# Substitutions across a minibinder's sheet against a DUF2513 protein

The starting design was a 92-residue minibinder that laid four β-strands against its target, a DUF2513 domain-containing protein from Pseudomonadaceae. All structures and binding effects described here were computed, and none was measured.

Target sequence: MKRDWELIRELLLQIEALETGHHFYPQQVGEHSAESVSYHIHLMCQANLIECSQHHPWNGAPVSIANGLTLTGHDLLDGIREDALWEAKKAFLQARAGGITYEGLKNAPTADSMLFASRGSEEGHNGHVYN

Starting binder sequence: DHVMKAQRGGFSLSLEIKPEDEGYVDAVAWLMADGKLRIVVLDVPKEVFEKKEKELINKLVDVLDKYKNKDAEIDEVANDIKKVFEEILGNN

Backbone model:
């Protein structure tokens, strides 16, 4: 099953909305199956983006339950929360790196920085020699 | 945490409670079949769950018995479990 960053962003938003002591159980989210959601919660747990507990179903594999965002999860979400910035980051990473990764999202410039980087397309820039 | 475990036909069901905030619990049903998982959750006062626990268990077993000899999809069974949760634990 492949990572879906649209789903991860949506899950970060829903898990942020949890009140203290509440839990997010894997369930269908929009068009994403319960299985896909469960897989992504598991990945987000392992990436330390969310606080999790593990449930061991009587007749099944362990399932991760989300209890809230970590500080790292909050920082990531704040960088992708706004729709315009999210679309810009996706386009930037697709064009420059051929895909979206966690490290790519952490390091992607803000909307203002992307505008500045675009104006320096002749390789002129603060950290690079122009010409 | 486990209140009930049952298996009928190709369906396995467990019922648990999980603490939520003061005086409330998540009542959680874990339905498994054919490598698929469905989870039904309702946030209720702990006293409501304790009062309705026996009735809830009996109704959940009835749902499994309804499907034990059928080729039902897991979502059909999960929807019936959701209806039982709402009927027994939900209030008007």
């Amino acid at each position: 099953m492949k990572r879906d960053w649209e789903l991860i962003r949506e899950l970060l938003l829903q898990i942020e909305a949890l009140e203290t002591g509440h839990h997010f159980y894997p369930q269908q989210v929009g068009e994403h199956s319960a299985e896909s959601v469960s897989y992504h919660i598991h990945l987000m747990c392992q990436a330390n983006l969310i606080e999790c507990s593990q449930h061991h179903p009587w007749n099944g594999a362990p399932v991760s339950i989300a209890n809230g965002l970590t500080l790292t999860g909050h920082d990531l979400l704040d960088g992708i929360r706004e729709d315009a910035l999210w679309e810009a980051k996706k386009a930037f990473l697709q064009a420059r790196a051929g895909g979206i990764t966690y490290e790519g999202l952490k390091n992607a410039p803000t909307a203002d920085s992307m505008l500045f980087a675009s104006r320096g397309s002749e390789e002129g820039h603060n950290g690079h020699v122009y010409n | 945490d486990h209140v009930m475990k049952a298996q009928r036909g190709g369906f396995s069901l467990s019922l648990e409670i999980k603490p939520e905030d003061e005086g409330y619990v998540d009542a959680v049903a874990w339905l498994m079949a054919d490598g698929k998982l469905r989870i039904v959750v309702l946030d209720v006062p702990k006293e409501v769950f304790e009062k309705k626990e026996k009735e809830l268990i009996n109704k959940l077993v009835d749902v499994l018995d309804k499907y034990k000899n059928k080729d039902a999809e897991i979502d059909e069974v999960a929807n019936d479990i959701k209806k039982v949760f709402e009927e027994i634990l939900g209030n008007n």

In the middle of the interface, binder residues Asp26, Val28, Trp30, Ile39 and Val41 gathered around the target's Tyr25. On one side, the binder's Lys5, Gln7 and Ser12 lay against a target loop bearing Trp58. On the other, the end of binder strand 2 met the target's His22 and His23. From strand 4, binder Arg38 reached a target helix at Ala34 and Glu35.

Each variant was compared with the parent sequence, meaning the best design at that point, and its substitutions were carried forward only if predicted binding improved.

## The His22 edge and the Trp58 loop

D21R replaced a binder aspartate that hydrogen-bonded to target His22 but sat close to the like charge of target Glu19. The substitution was predicted to be neutral. Arg21 only grazed His22, while binder Lys18 gained packing against target Tyr25 and binder Asp26 lost it. Relief of the charge repulsion may have offset the missing hydrogen bond.

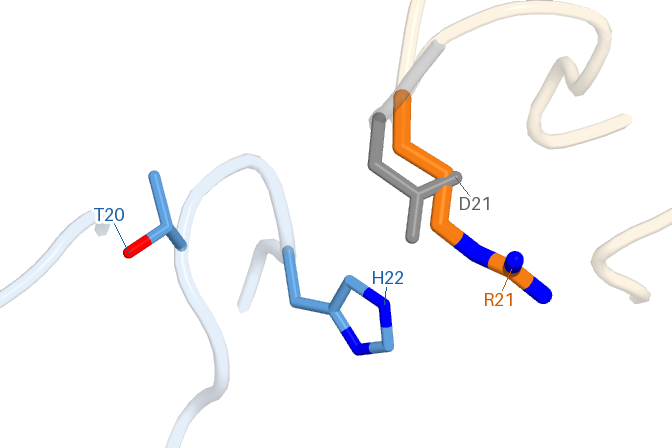
D21R beside target Thr20 and His22, with the old side chain in gray, the new one in orange and target residues in blue. Only one of the repeated predictions is pictured each time, with dashes for its possible hydrogen bonds; a bond that most other predictions lack is treated as absent in the text.

D21S put a small, uncharged side chain in place of the same aspartate and its bond to His22. Predicted affinity was essentially unchanged. Ser21 hardly reached the histidine, and farther away binder Met32 picked up target Gly60. With side chains as different as serine and arginine tolerated, the original hydrogen bond probably offered little net benefit.

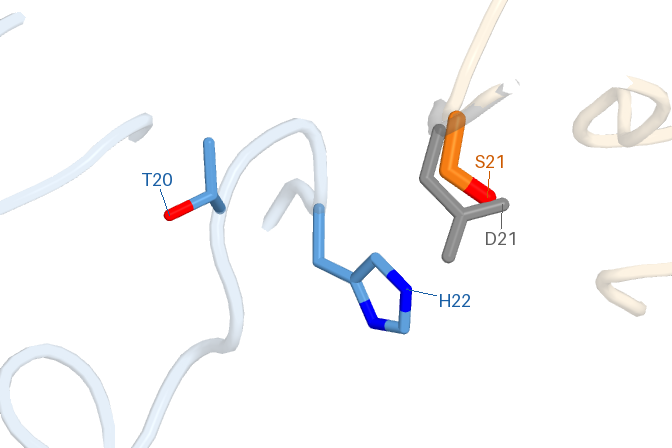
D21S with target Thr20 and His22.

K5R+Q7E changed two strand 1 residues that both rested on target Trp58. The pair was predicted to bind about as well as the parent sequence. Arg5 and Glu7 still lay against the indole, which suggests that this contact relied more on the carbon stems of long side chains than on their polar tips.

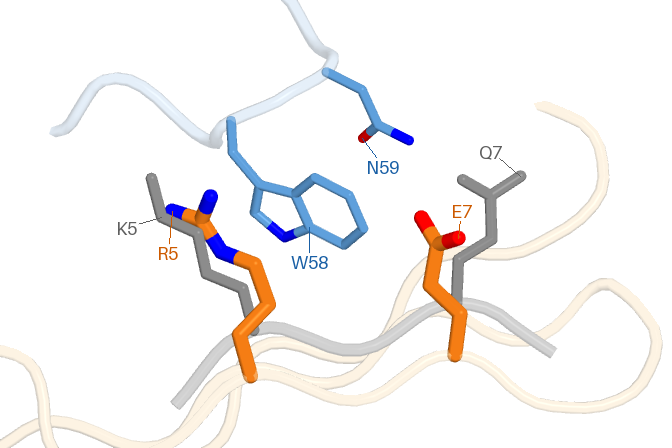
K5R+Q7E next to target Trp58 and Asn59.

In A6F+E16Y, aromatic rings replaced binder Ala6, at the fringe of target Trp58, and binder Glu16, which hydrogen-bonded to target His55. The result was a predicted loss. The variant could not be placed reliably on the target, so its contacts are unknown. Added bulk or loss of the glutamate's bond could have been responsible, and neither substitution was tried alone.

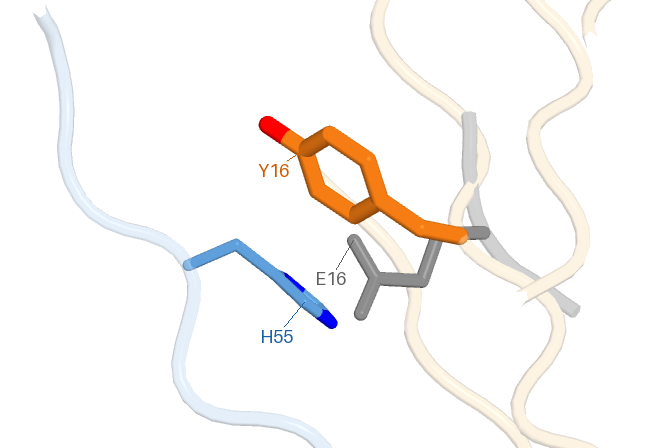
E16Y near target His55, with the variant laid onto the parent's pose.

## Around Tyr25, the Glu35 helix and the rim

V28I+R38L enlarged a binder valine that touched target Tyr25 and removed the arginine that lay on target Ala34 and formed a salt bridge with Glu35. Predicted affinity decreased sharply, and no dependable binding geometry emerged. Leucine cannot pair with a carboxylate, and isoleucine may have crowded the tyrosine, but their shares of the loss could not be separated.

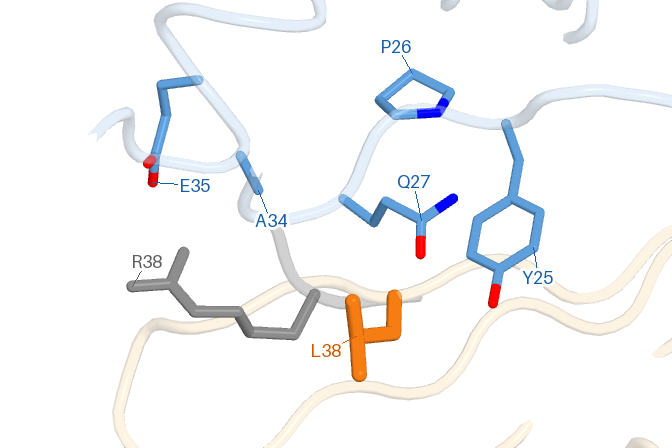
R38L with target Tyr25, Pro26, Gln27, Ala34 and Glu35.

Back on strand 2, E20A trimmed a glutamate that packed against target Gly21 and His22 and hydrogen-bonded to the latter. This made no appreciable difference to predicted binding. Ala20 kept only a glancing contact with Gly21. Polar contacts at a rim compete with water, which may be why these were dispensable.

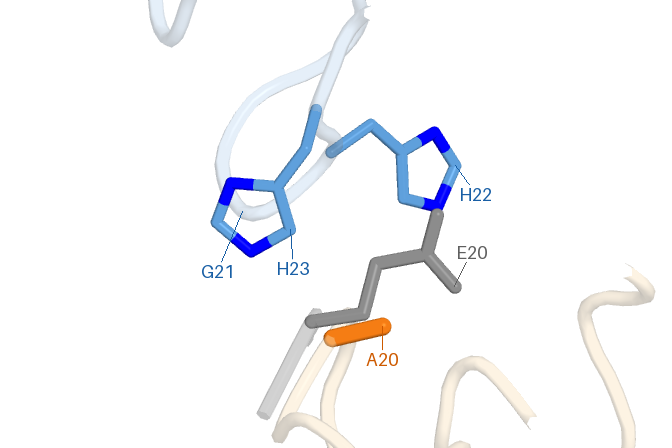
E20A alongside target Gly21, His22 and His23.

I39L swapped the strand 4 isoleucine, seated against target Tyr25 and Pro26, for its isomer. The variant was predicted to bind worse, and its position on the target was uncertain. Because the two residues match in size and are similarly hydrophobic, shape is the likely explanation. Isoleucine branches at the β-carbon, which suits a strand and may have fitted these two rings more closely.

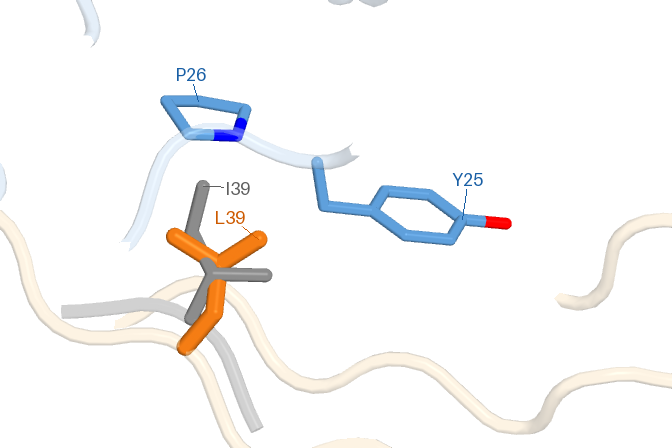
I39L by target Tyr25 and Pro26.

K36R kept the positive charge of a binder residue that only brushed target Glu35. The predicted effect was neutral. Arg36 engaged the glutamate no more than lysine had, and binder Met32 slipped off target Asn59. Position 36 seemed too peripheral for the choice between these cations to matter.

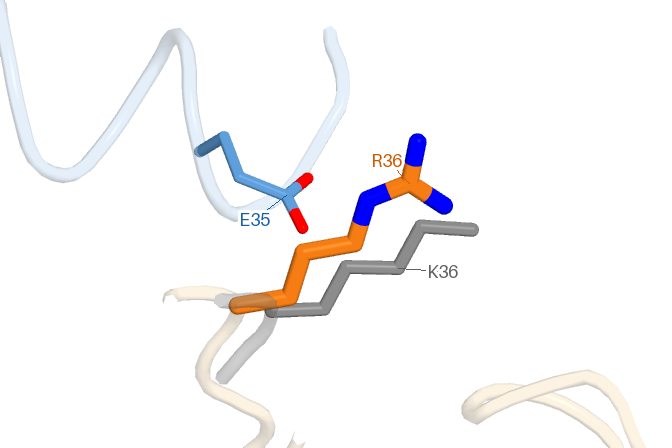
K36R and target Glu35.

R38N exchanged the arginine contacting target Ala34 and Glu35 for a short, neutral amide. It was predicted to be deleterious, and the modelled complex was too uncertain for its contacts to be read. Asparagine lacks both the reach and the charge for the salt bridge, so this single substitution, in line with the earlier variant containing Leu38, suggests that the ion pair mattered.

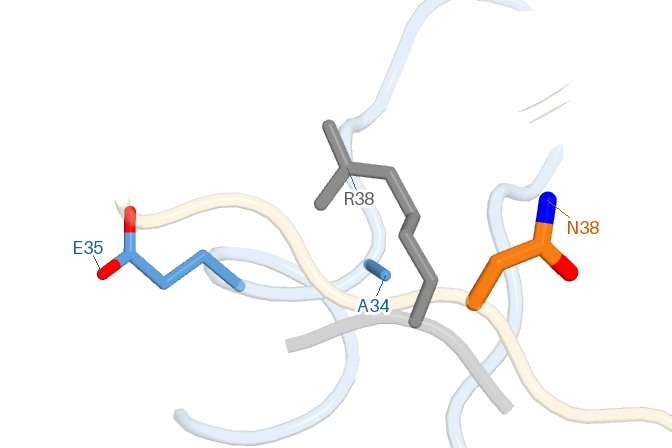
R38N near target Ala34 and Glu35.

K5Q+D26N neutralized two binder charges: Lys5, which lay on target Trp58, and Asp26, which both packed against target Tyr25 and hydrogen-bonded to it. Predicted affinity decreased, with no trustworthy placement of the binder. An amide generally accepts a hydrogen bond from a tyrosine hydroxyl less strongly than a carboxylate does, although a contribution from K5Q could not be excluded.

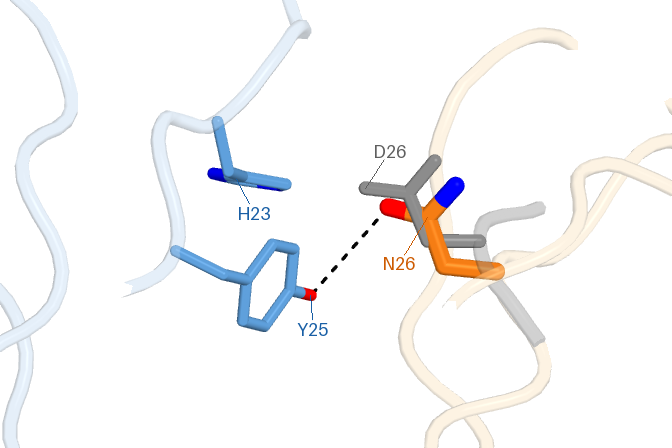
D26N with target His23 and Tyr25.

P19L+D26L put leucine at that same aspartate and at binder Pro19, which lightly touched target Gly21 and His23. A large predicted loss followed, and the binding arrangement was unresolved. Leucine cannot hydrogen-bond to Tyr25 through its side chain, and removing the proline may also have loosened the end of strand 2.

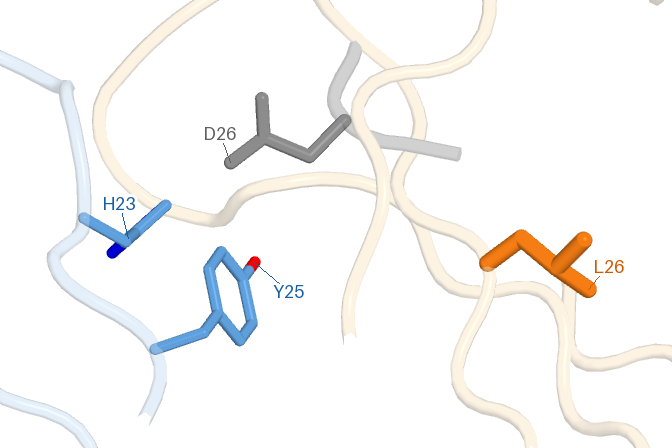
D26L near target His23 and Tyr25, with the variant superimposed on the parent's pose.

## Along strand 2, from His23 to Trp58

K18I replaced a binder lysine that leaned on target His23 with a shorter, branched hydrophobic residue. This variant was predicted to bind far better and became the parent sequence. Ile18 kept the His23 contact and also packed against target Tyr25 and His55. Elsewhere, binder His2 gained a hydrogen bond to the backbone of target His56 and a contact with Trp58, binder Leu37 met target Pro57, and binder Trp30 gave up Tyr25.

The likely reason is that isoleucine filled the space among the target's aromatic rings without bringing a charge into it, while also favoring the strand conformation. The more distant changes suggest that the whole sheet settled a little differently.

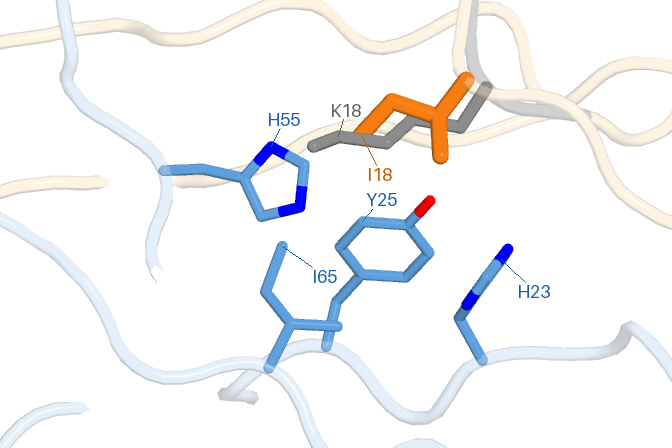
K18I among target His23, Tyr25, His55 and Ile65.

On this background, S12L+S14I made two more strand 2 residues hydrophobic. Both serines packed against target Trp58, and Ser12 also hydrogen-bonded to target Asn59. The pair was predicted to be deleterious. Ile14 contacted target Pro57 and Trp58, but Leu12 scarcely met the tryptophan and made no bond to Asn59. Binder His2 and Lys5 both came off Trp58 as binder Leu37 gained it, and the His2 hydrogen bond moved from the backbone of His56 to that of Pro57. One or both larger side chains probably disturbed the seating of this loop.

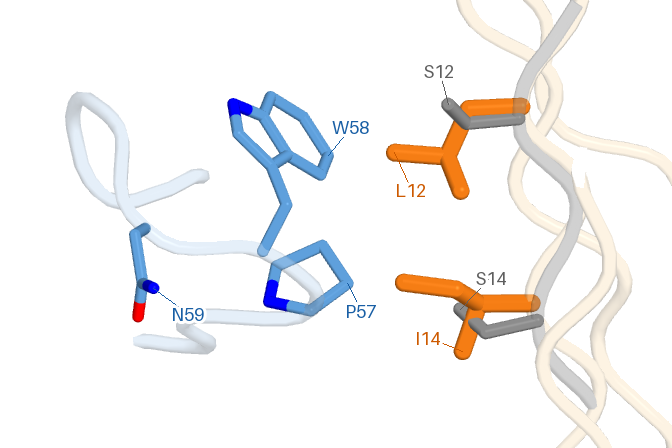
S12L+S14I beside target Pro57, Trp58 and Asn59.

## The target stretch from Thr20 to Tyr25

D21K reversed the charge of binder Asp21, which in the Ile18 parent only skimmed target Thr20, Gly21 and His22. There was neither a predicted gain nor a loss. Lys21 remained at the margin of Thr20 and Gly21, consistent with the tolerance seen earlier at this position.

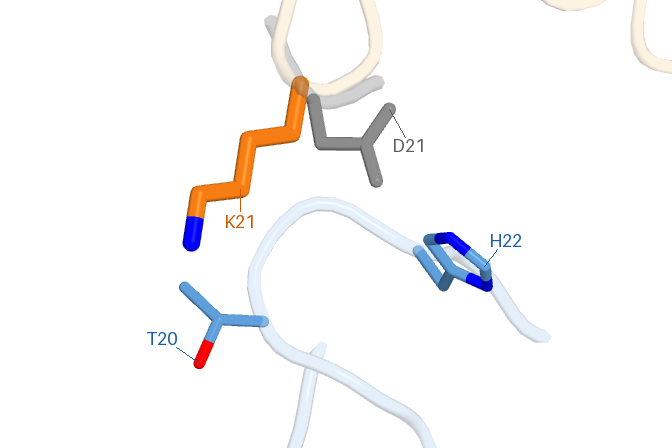
D21K with target Thr20 and His22.

D26I placed a β-branched hydrophobic residue where the binder's aspartate still packed against and hydrogen-bonded to target Tyr25. Predicted affinity fell steeply, and the variant had no well-defined position on the target. Here the change at position 26 stood alone, so it was sufficient for the loss. The tyrosine apparently needed a polar partner at this spot, however well nonpolar residues suited the rest of its surroundings.

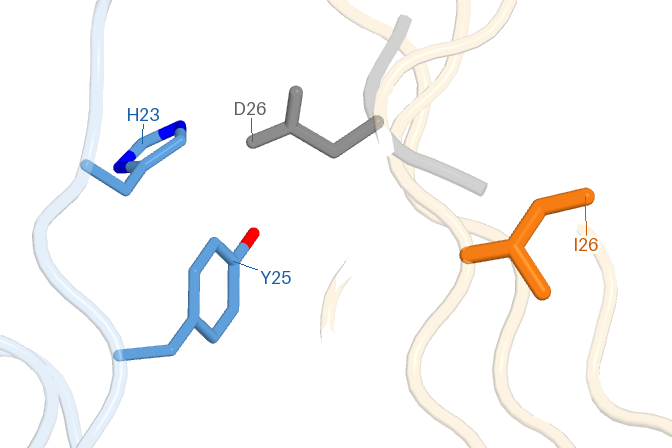
D26I by target His23 and Tyr25, with the variant overlaid on the parent's pose.

D43R lengthened a strand 4 residue that had been just within reach of target His22, and reversed its charge. Predicted binding stayed level with the parent sequence. Arg43 lay against His22 and hydrogen-bonded both to it and to the backbone of target Gly21. However, target His23 lost its packing with binder Ile18 and its bond to the backbone of binder Pro19, and binder Glu20 left His22. The new interactions seem to have been traded for existing ones.

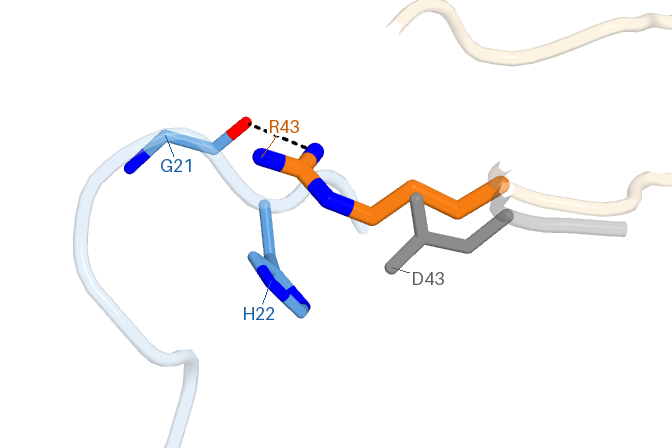
D43R next to target Gly21 and His22.

E20S+D21R removed adjacent acidic residues from the binder: Glu20, which rested on target His22, and Asp21, which loosely bordered target Thr20, Gly21 and His22. Predicted affinity increased, and both substitutions joined the parent sequence. Ser20 only grazed Gly21 and His23, and Arg21 was as lightly engaged as the aspartate, so the contacts do not explain the gain. A less negative surface near target Glu19 is one possibility. Neither substitution can take the credit, since E20S was never tried alone and D21R alone had been neutral in the starting design.

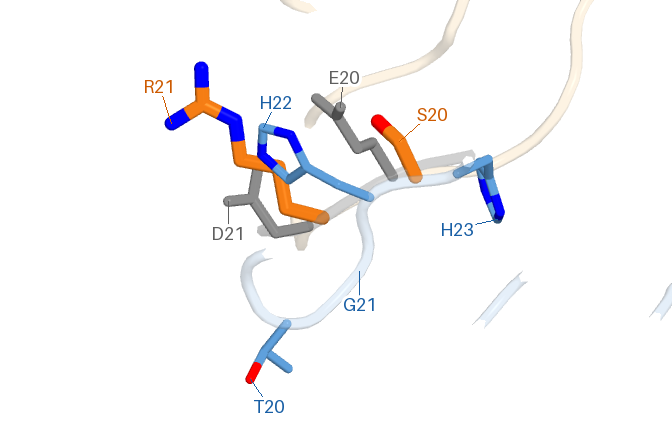
E20S+D21R with target Thr20, Gly21, His22 and His23.

L13K+D26S altered binder Leu13, in marginal contact with target Trp58, and shortened the aspartate bonded to target Tyr25. The variant was predicted to bind much worse. Lys13 stayed marginal, while Ser26 lost the hydrogen bond and nearly all contact with the tyrosine. Binder Glu16 gained a bond to target His55, and binder Leu37 left target Pro57 to pack against Glu35 and bond to it through its backbone. Serine was probably too short to stand in for aspartate, which fits the other results at position 26, though replacing Leu13 with a charged residue may have added to the cost.

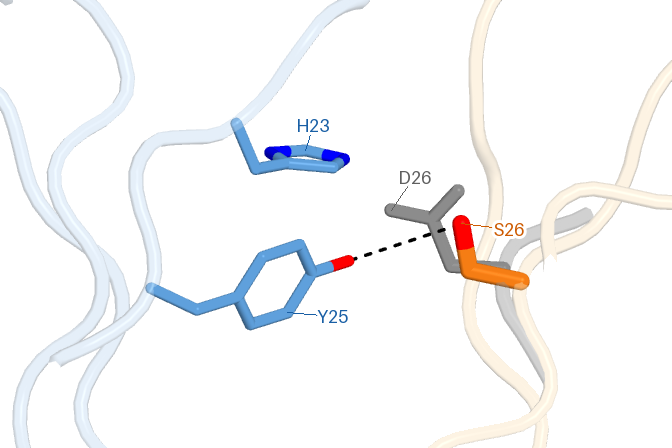
D26S near target His23 and Tyr25.

## The interface as a whole

The best design carried K18I+E20S+D21R. It was predicted to bind far better than the starting design, and its interface was modelled with confidence.

Final binder sequence: DHVMKAQRGGFSLSLEIIPSREGYVDAVAWLMADGKLRIVVLDVPKEVFEKKEKELINKLVDVLDKYKNKDAEIDEVANDIKKVFEEILGNN

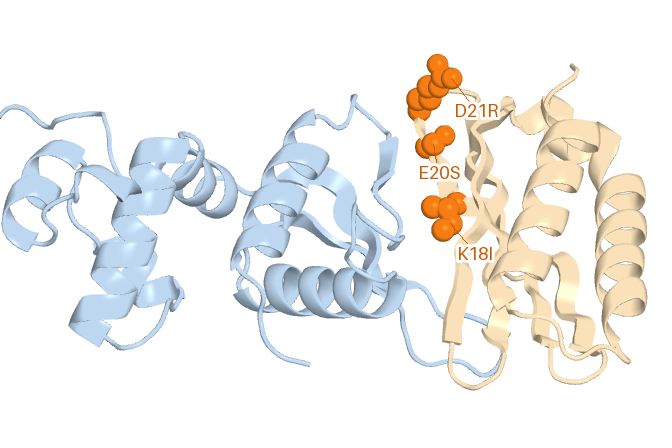
The whole final complex, with the target in pale blue, the binder in pale orange and the side chains changed by K18I+E20S+D21R as orange spheres.

The predictions favor a binder built around the target's Tyr25, with β-branched hydrophobic residues packed against it. Isoleucine at binder position 18, spanning target Tyr25 and His55, gave the largest predicted gain, and isoleucine was preferred to leucine at 39. Binder Val28 and Val41 completed this cluster, while Trp30 and Leu37, which were never varied, covered the neighboring target surface around Pro57 and Val63. The predictions also favor keeping two charged anchors: aspartate at 26 for its hydrogen bond to Tyr25, and arginine at 38 for its salt bridge to target Glu35.

At the edges, long polar side chains at binder positions 5 and 7 suited target Trp58, and small serines at 12 and 14 fared better than a bulky hydrophobic pair. Positions 20, 21, 36 and 43 tolerated the single substitutions tried, with serine and arginine together favored at 20 and 21. The changes to avoid, by these predictions, are replacing Asp26 or Arg38, altering the branching at 39, introducing aromatic rings at 6 and 16 together, and crowding the target's Trp58 loop.